The target was ubiquitin-like protein ATG12B from Streptophyta, a member of a protein family involved in autophagy.

Target sequence: MATESPNSVQKIVVHLRATGGAPILKQSKFKVSGSDKFANVIDFLRRQLHSDSLFVYVNSAFSPNPDESVIDLYNNFGFDGKLVVNYACSMAWG

The binder was a 122-residue nanobody, numbered here sequentially along its chain rather than by an antibody scheme.

Starting sequence: QVQLVESGGGLVQAGGSLRLSCAASGSTSNIVMMGWYRQAPGKQRELVAVILSNGYIEYADSVEGRSTISSDNAKNTVYLQLSSLKPEDTAVYYCNARKLRAPGSHRADSYWGQGTQVTVSS

Backbone model:
Amino acid sequence: MATESPNSVQKIVVHLRATGGAPILKQSKFKVSGSDKFANVIDFLRRQLHSDSLFVYVNSAFSPNPDESVIDLYNNFGFDGKLVVNYACSMAWG
Amino acid sequence: QVQLVESGGGLVQAGGSLRLSCAASGSTSNIVMMGWYRQAPGKQRELVAVILSNGYIEYADSVEGRSTISSDNAKNTVYLQLSSLKPEDTAVYYCNARKLRAPGSHRADSYWGQGTQVTVSS
């Protein structure tokens, strides 16, 4: 693993916010490793929501690549150890 | 490419109030969040309050209930109202903006102001 990176052990609180009428999760805040891929957040959402479609985005409506690390997203869009992630289950608009 | 100028700091007695302002100028399109941080002597910089472009607001626990962040988009200005000030609130207060490198970019740059001193006497 990337033990040489100063951020490889950093924990990030991911705050999952429902939008577009999506179901509100029973637990919306989770600690994840910064070295986790964003795909892990997407996979968690798919299991919780049981929806045919899922749109996941950060801030002003960009959808992160599933292969991006959570720490990279945090460095660009996070604050105070937290990363806000929005999700919707209905059709996305451009 | 974004310049941030803080104002409104000063000396105030405990229990008092101050309103800090942060005026943004330059290329201000695609700013996705603005916030206030503070740093007291010998301590690490810490969040005070943040407002995201989608309207999400968060406050640090230490100032929750005693601070209000707001924005005036017509003036490209963000405000922090501090009330019930304590000597522990003494710090340099910095404005921060996060701006996308391009519309739709996955990358953002941080811009910081020079800071405004807040000193709370007992």

The site on the target comprised a helical stretch from Y74 to F77, strand residues H15, R17, K82, V84 and N86, and loop residues including N59, S60, F62, E68, F79 and D80. It offered aromatic surface alongside polar groups and charges of both signs. All structures and binding effects described here were predicted by computation, and none was measured. Each mutant was made from the incumbent, the best design up to that point, and compared with it.

## Mutant 1: M33I

M33I, in CDR1, left computed binding essentially unchanged. The methionine had rested against target F77 and F79, whereas the shorter, branched isoleucine reached only F77. The contact with F79 was apparently dispensable while the one with F77 remained. The starting design stayed the incumbent.

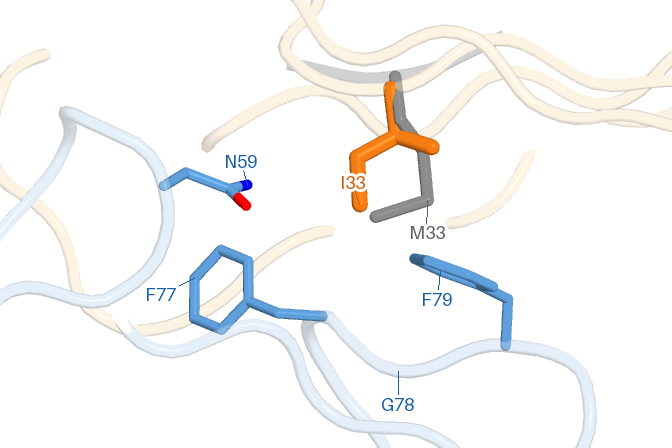
M33I is shown near target F77 and F79, with the old side chain in gray, the new one in orange and target residues in blue. In every panel, a dashed line is a polar contact in that particular model; only those that persist from model to model count as bonds in the text.

## Mutant 2: N54D

With N54D in CDR2, computed binding went up. The asparagine had only grazed target R17, N59 and N86, but the aspartate formed a salt bridge with R17. Aspartate has nearly the same shape as asparagine, so the gain probably came from placing a negative charge beside the arginine without needing more room. Elsewhere, binder V32 met target N59, and binder H106 lost its hydrogen bond to E68. N54D was carried forward in the new incumbent.

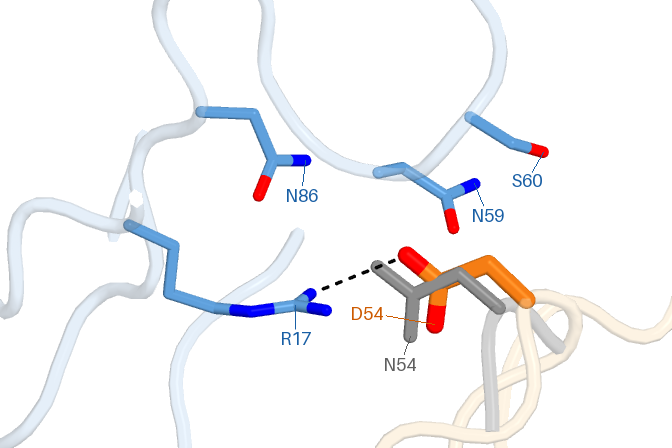
N54D is shown with target R17, N59, S60 and N86.

## Mutant 3: H106T and A108N

The CDR3 pair H106T and A108N scored far below the incumbent. Threonine kept the histidine's contact with target F62 and added a backbone hydrogen bond to N76. Asparagine kept the alanine's backbone bond to N76 and engaged that residue further.

However, the binder shifted on the target, so that its R98 lost a hydrogen bond to the N76 backbone and its V32 left N59. The new local bonds may have come at the expense of the wider fit, though neither edit could be blamed individually. Both were dropped.

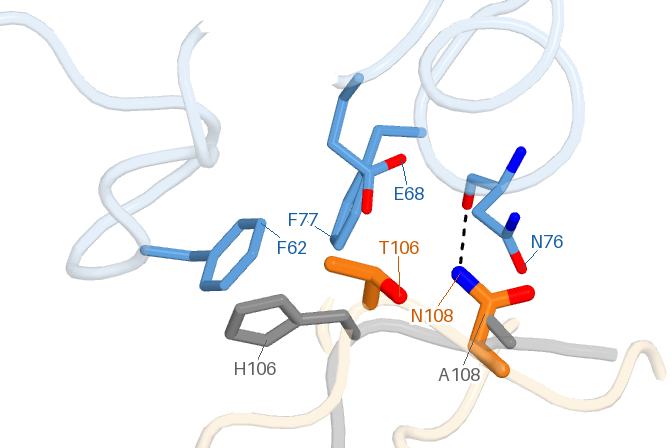
H106T and A108N are shown with target F62, E68, N76 and F77.

## Mutant 4: V32H and R107S

Combining V32H in CDR1 with R107S in CDR3 sent computed binding down sharply. Valine had sat against target N59 and F77; histidine kept F77 but traded N59 for a hydrogen bond to the N76 backbone. Serine gave up the arginine's salt bridge with target E68 and only brushed N76.

New hydrogen bonds from binder R98 to the N75 backbone and from binder H106 to E68 did not compensate. A poorly fitting polar ring at 32, the lost charge pair, or both could have been responsible. The incumbent stayed.

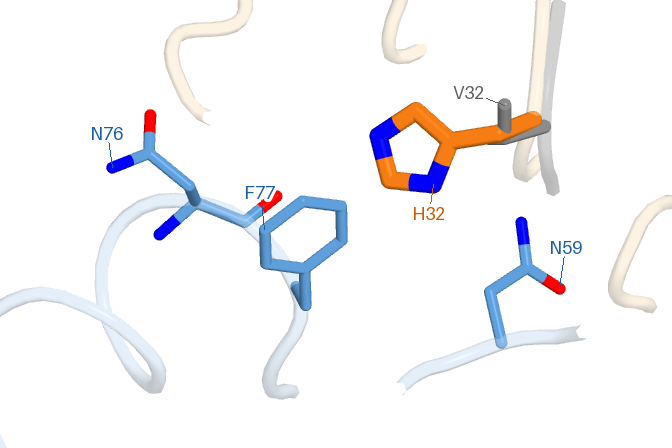
V32H is shown with target N59, N76 and F77.

## Mutant 5: A108L

A108L, in CDR3, scored below the incumbent. The alanine had bonded to target N76 through its backbone. With leucine, the nanobody adopted a different pose, in which residue 108 lay against target F55 and S63 and made a backbone hydrogen bond to S63. A plausible reading is that the original arrangement had little room for a bulky side chain here. Alanine was retained.

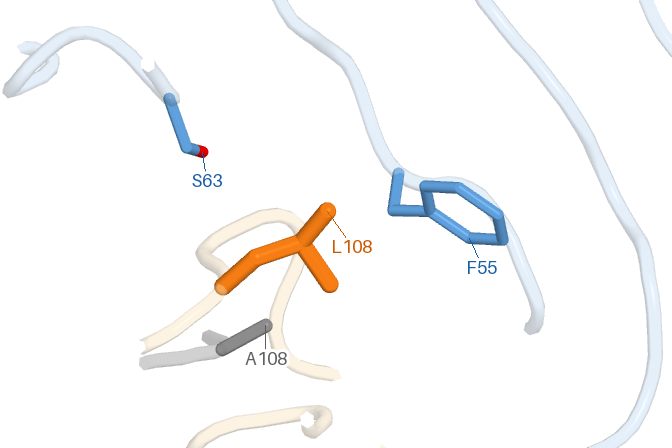
A108L is shown with target F55 and S63, with the old binder laid onto the new pose.

## Mutant 6: M33I

M33I, now made alongside D54, scored about level with the incumbent. Isoleucine again held target F77 and let go of F79, while binder L52 settled more closely against F79. The repeat supported the idea that position 33 need not reach both rings. With no gain, methionine stayed.

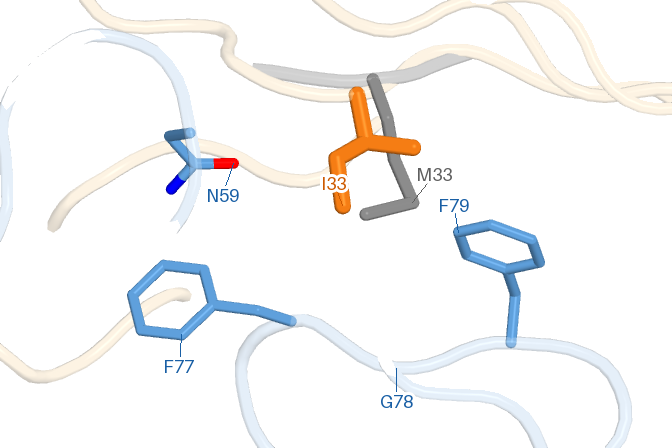
M33I is shown with target N59, F77, G78 and F79.

## Mutant 7: E58K and A108P

Computed binding fell steeply for E58K in CDR2 together with A108P in CDR3. The glutamate had lain against target F79 and formed a salt bridge with K82, and the alanine had made its backbone bond to N76. The mutant could not be placed reliably on the target, so its contacts were unknown.

Chemically, lysine would bring a positive charge toward K82, while proline lacks a backbone NH and restricts a loop's shape. Either could have done harm, and neither was kept.

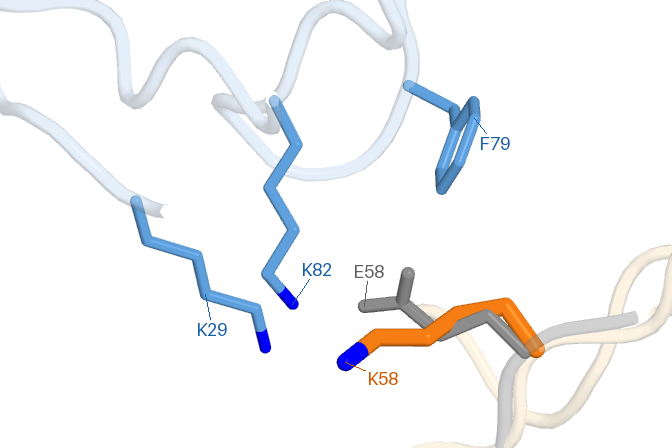
E58K is shown near target K29, F79 and K82, with the mutant laid onto the earlier design's pose.

## Mutant 8: R107V

R107V, in CDR3, made no appreciable difference to computed binding. The salt bridge with target E68 disappeared, and valine made only glancing contact with N76. Binder H106 regained its hydrogen bond to E68, while binder V32 lost contact with N59.

The salt bridge seemed to contribute little, perhaps because the histidine could stand in for it. This also cast suspicion on V32H in mutant 4, although serine at 107 was not tested alone. The incumbent kept its arginine.

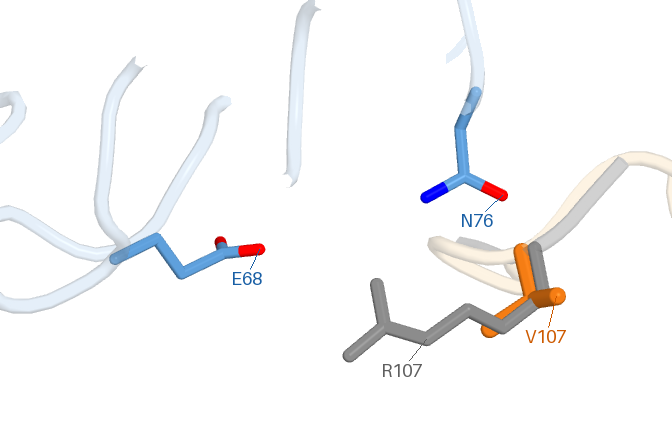
R107V is shown with target E68 and N76.

## Mutant 9: L52F and R98Y

The mutant carrying L52F in CDR2 and R98Y in CDR3 scored far below the incumbent. Leucine had lightly touched target F79, and arginine had hydrogen-bonded to the backbone of N76 and G78. The nanobody now docked differently: its F52 met target T19, G20 and F55, while its Y98 lay against F55, Y57 and A61 and bonded to the F62 backbone.

Arginine is well suited to donating hydrogen bonds to carbonyls at a helix end. Losing that anchor, adding bulk at 52, or both may have undone the original pose. The edits were discarded.

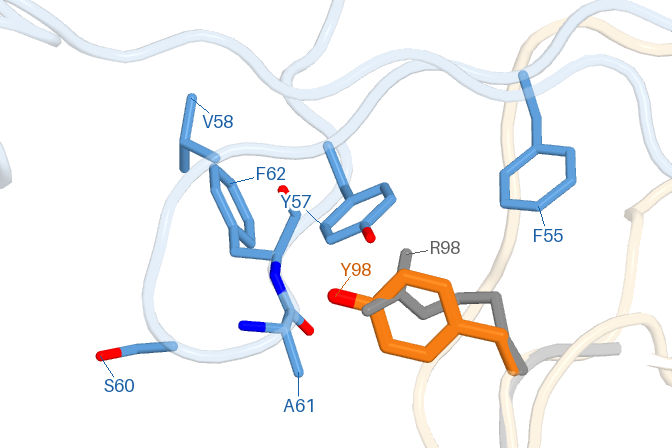
R98Y is shown with target F55, Y57, A61 and F62, with the old binder laid onto the new pose.

## Mutant 10: D54Y and Y56Q

Two CDR2 edits, D54Y and Y56Q, brought computed binding down by a large margin. Tyrosine at 54 rested against target S60, and the salt bridge with R17 was gone. The original Y56 had hydrogen-bonded to target H15 and covered H15, R17 and V84, whereas glutamine only skimmed R17, V84 and N86.

Binder E58 picked up H15 and V84 but lay less closely against K82. The mutant had surrendered both a charge pair and a broad aromatic contact on the target's strands, which probably explained the drop, in unknown proportions. The incumbent stood.

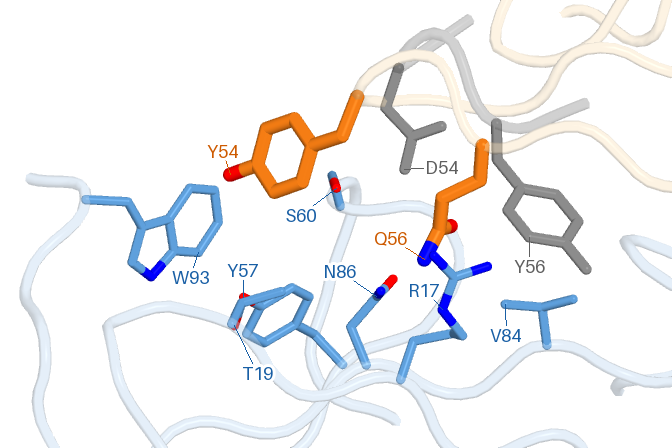
D54Y and Y56Q are shown with target R17, S60, V84 and N86.

## Mutant 11: E58R

When E58R was made alone in CDR2, computed binding went down. Arginine still lay against target F79 and K82, but the salt bridge gave way to a positive charge close to both K29 and K82. Since the packing survived, and binder L52 even drew closer to F79, charge was the likely cause. That reading also fitted the lysine in mutant 7. Glutamate was kept.

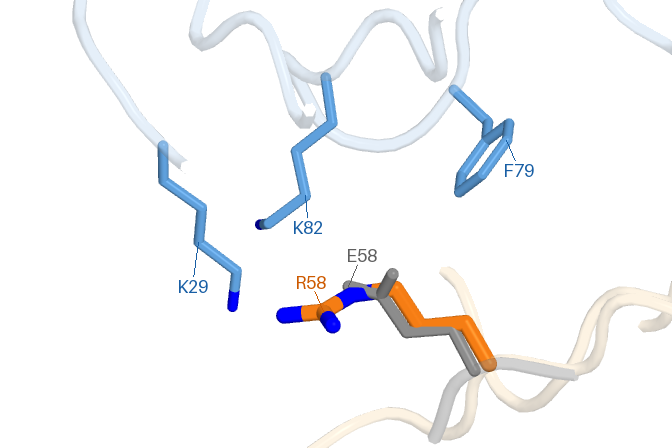
E58R is shown with target K29, F79 and K82.

## Mutant 12: M33V

M33V scored below the incumbent. Valine reached neither target F77 nor F79 and only brushed N59, and closer contact between binder A108 and N76 did not make up for it. Isoleucine, just one carbon larger, had held F77 at no evident cost. Position 33 therefore seemed to need a hydrophobic side chain long enough to reach that ring, and methionine remained.

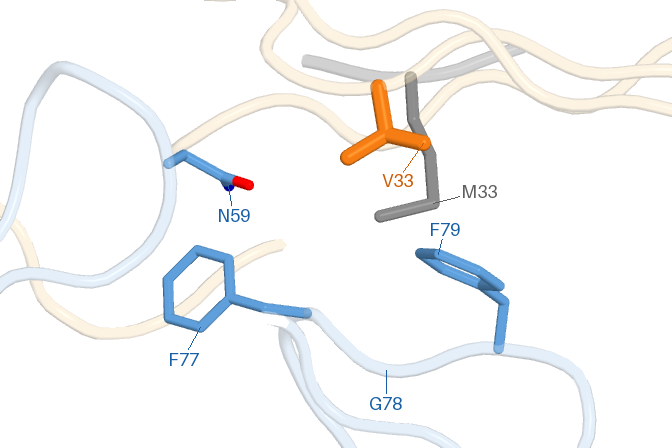
M33V is shown with target N59, F77 and F79.

## Mutant 13: Y56D and A108F

Pairing Y56D in CDR2 with A108F in CDR3 drove computed binding far down. No dependable arrangement of the complex emerged, so there were no new contacts to inspect. Aspartate would be too small to replace the tyrosine's coverage of target H15, R17 and V84. Phenylalanine added bulk beside the backbone bond to N76, where leucine had already scored below alanine. Both were plausible liabilities, and both were dropped.

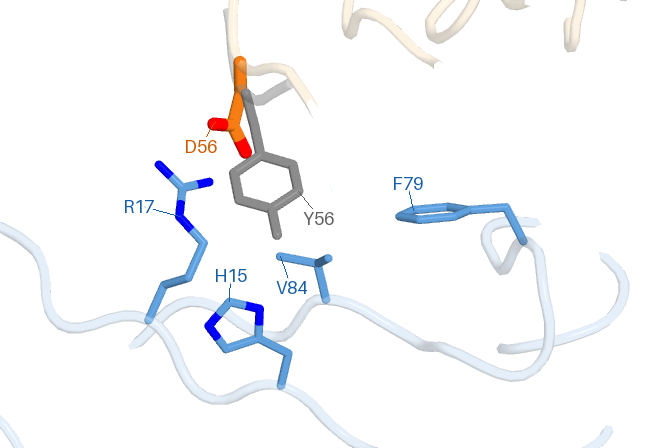
Y56D is shown near target H15, R17 and V84, with the mutant laid onto the earlier design's pose.

## Mutant 14: Y56E

For Y56E, computed binding went down. Glutamate lay against target R17 and formed a salt bridge with it, but lost the tyrosine's contacts with H15 and V84. Binder D54 gained a hydrogen bond to S60, while binder E58 loosened against K82.

With D54 already paired to R17, another acid probably added less than the ring and its hydroxyl had supplied. An acid beside this arginine had helped when it replaced a nearly idle residue, but here it displaced a well-engaged one. Tyrosine stayed.

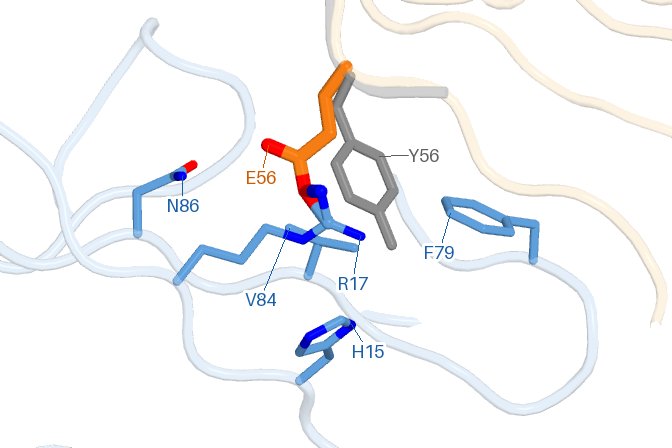
Y56E is shown with target H15, R17 and V84.

## Mutant 15: V32I and S53D

V32I in CDR1 and S53D in CDR2 together scored above the incumbent. Isoleucine kept the valine's contact with target F77 and made a backbone hydrogen bond to N59. Serine had been only loosely near target N59 and S60, whereas aspartate nestled against N59 and hydrogen-bonded to both, including the S60 backbone.

Binder D54 also gained contact with N59 and a hydrogen bond to N86, and binder L52 closed onto F79. A carboxylate suits a loop that offers amide and hydroxyl donors, and isoleucine may have filled the space by F77 better. The credit could not be divided, and both edits entered the new incumbent.

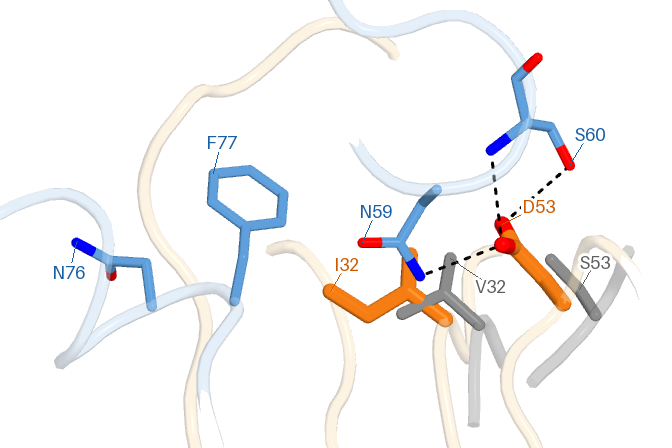
V32I and S53D are shown with target N59, S60, N76 and F77.

## Mutant 16: I32A

Trimming the CDR1 side chain with I32A made computed binding go down. Alanine lost the backbone hydrogen bond to target N59 and scarcely reached F77. The effect spread, as binder M33 came away from F79 and binder D53 and D54 sat less snugly against N59. This suggested that hydrophobic bulk at 32 helped seat both CDR1 and CDR2, although it did not show that isoleucine outdid valine. I32 was retained.

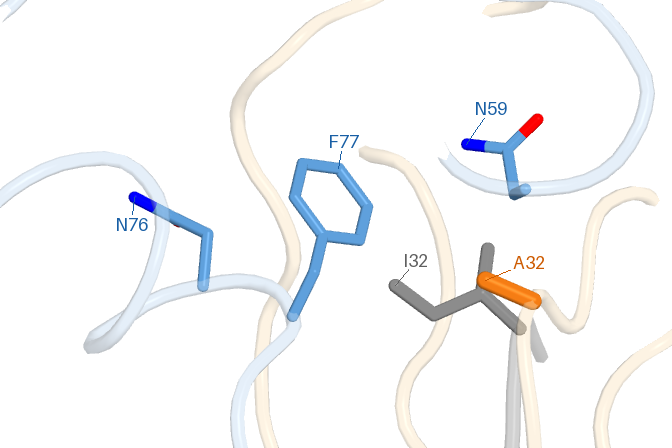
I32A is shown with target N59, N76 and F77.

## The final design

The best design overall was mutant 15, which carried V32I, S53D and N54D. Its computed binding was far above that of the starting nanobody, and its interface was predicted with moderate confidence.

Final sequence: QVQLVESGGGLVQAGGSLRLSCAASGSTSNIIMMGWYRQAPGKQRELVAVILDDGYIEYADSVEGRSTISSDNAKNTVYLQLSSLKPEDTAVYYCNARKLRAPGSHRADSYWGQGTQVTVSS

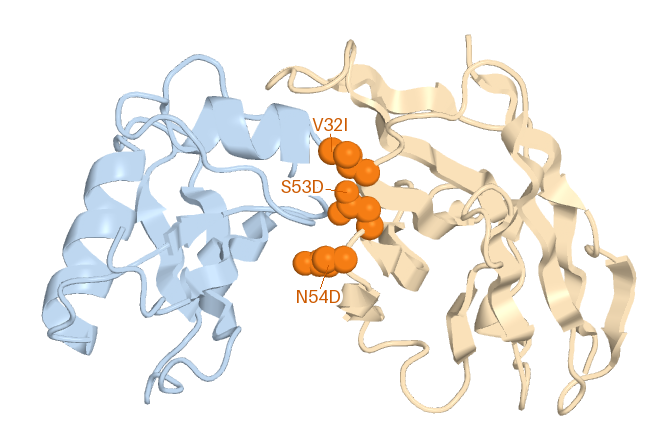
The whole final complex is shown with the target in pale blue, the binder in pale orange and the V32I, S53D and N54D side chains as orange spheres.

## What this target wants from a binder

The predictions favored hydrophobic cover for target F77 and F79. Binder position 32 did best with a medium aliphatic side chain, and 33 with methionine or isoleucine. Binder V50, L52 and L100 completed that patch, though none was tested alone.

In CDR2, they favored acids at particular spots: D54 facing target R17, E58 facing K82 and, as part of a paired change, D53 bonding to N59 and S60. Between them, position 56 did best as tyrosine, spanning target H15, R17 and V84.

In CDR3, the best design kept R98 on the backbone of target N76 and G78, H106 against F62, and a small alanine at 108 beside N76. The evidence for R98 and H106 came only from paired edits, and the salt bridge from R107 to target E68 appeared optional.

The predictions argued against shrinking 32 to alanine or 33 to valine, removing the ring at 56, putting a positive charge at 58 and adding bulk at 108. New contacts that came with a displaced pose did not raise computed binding, and the gains came from modest edits that tightened the existing fit.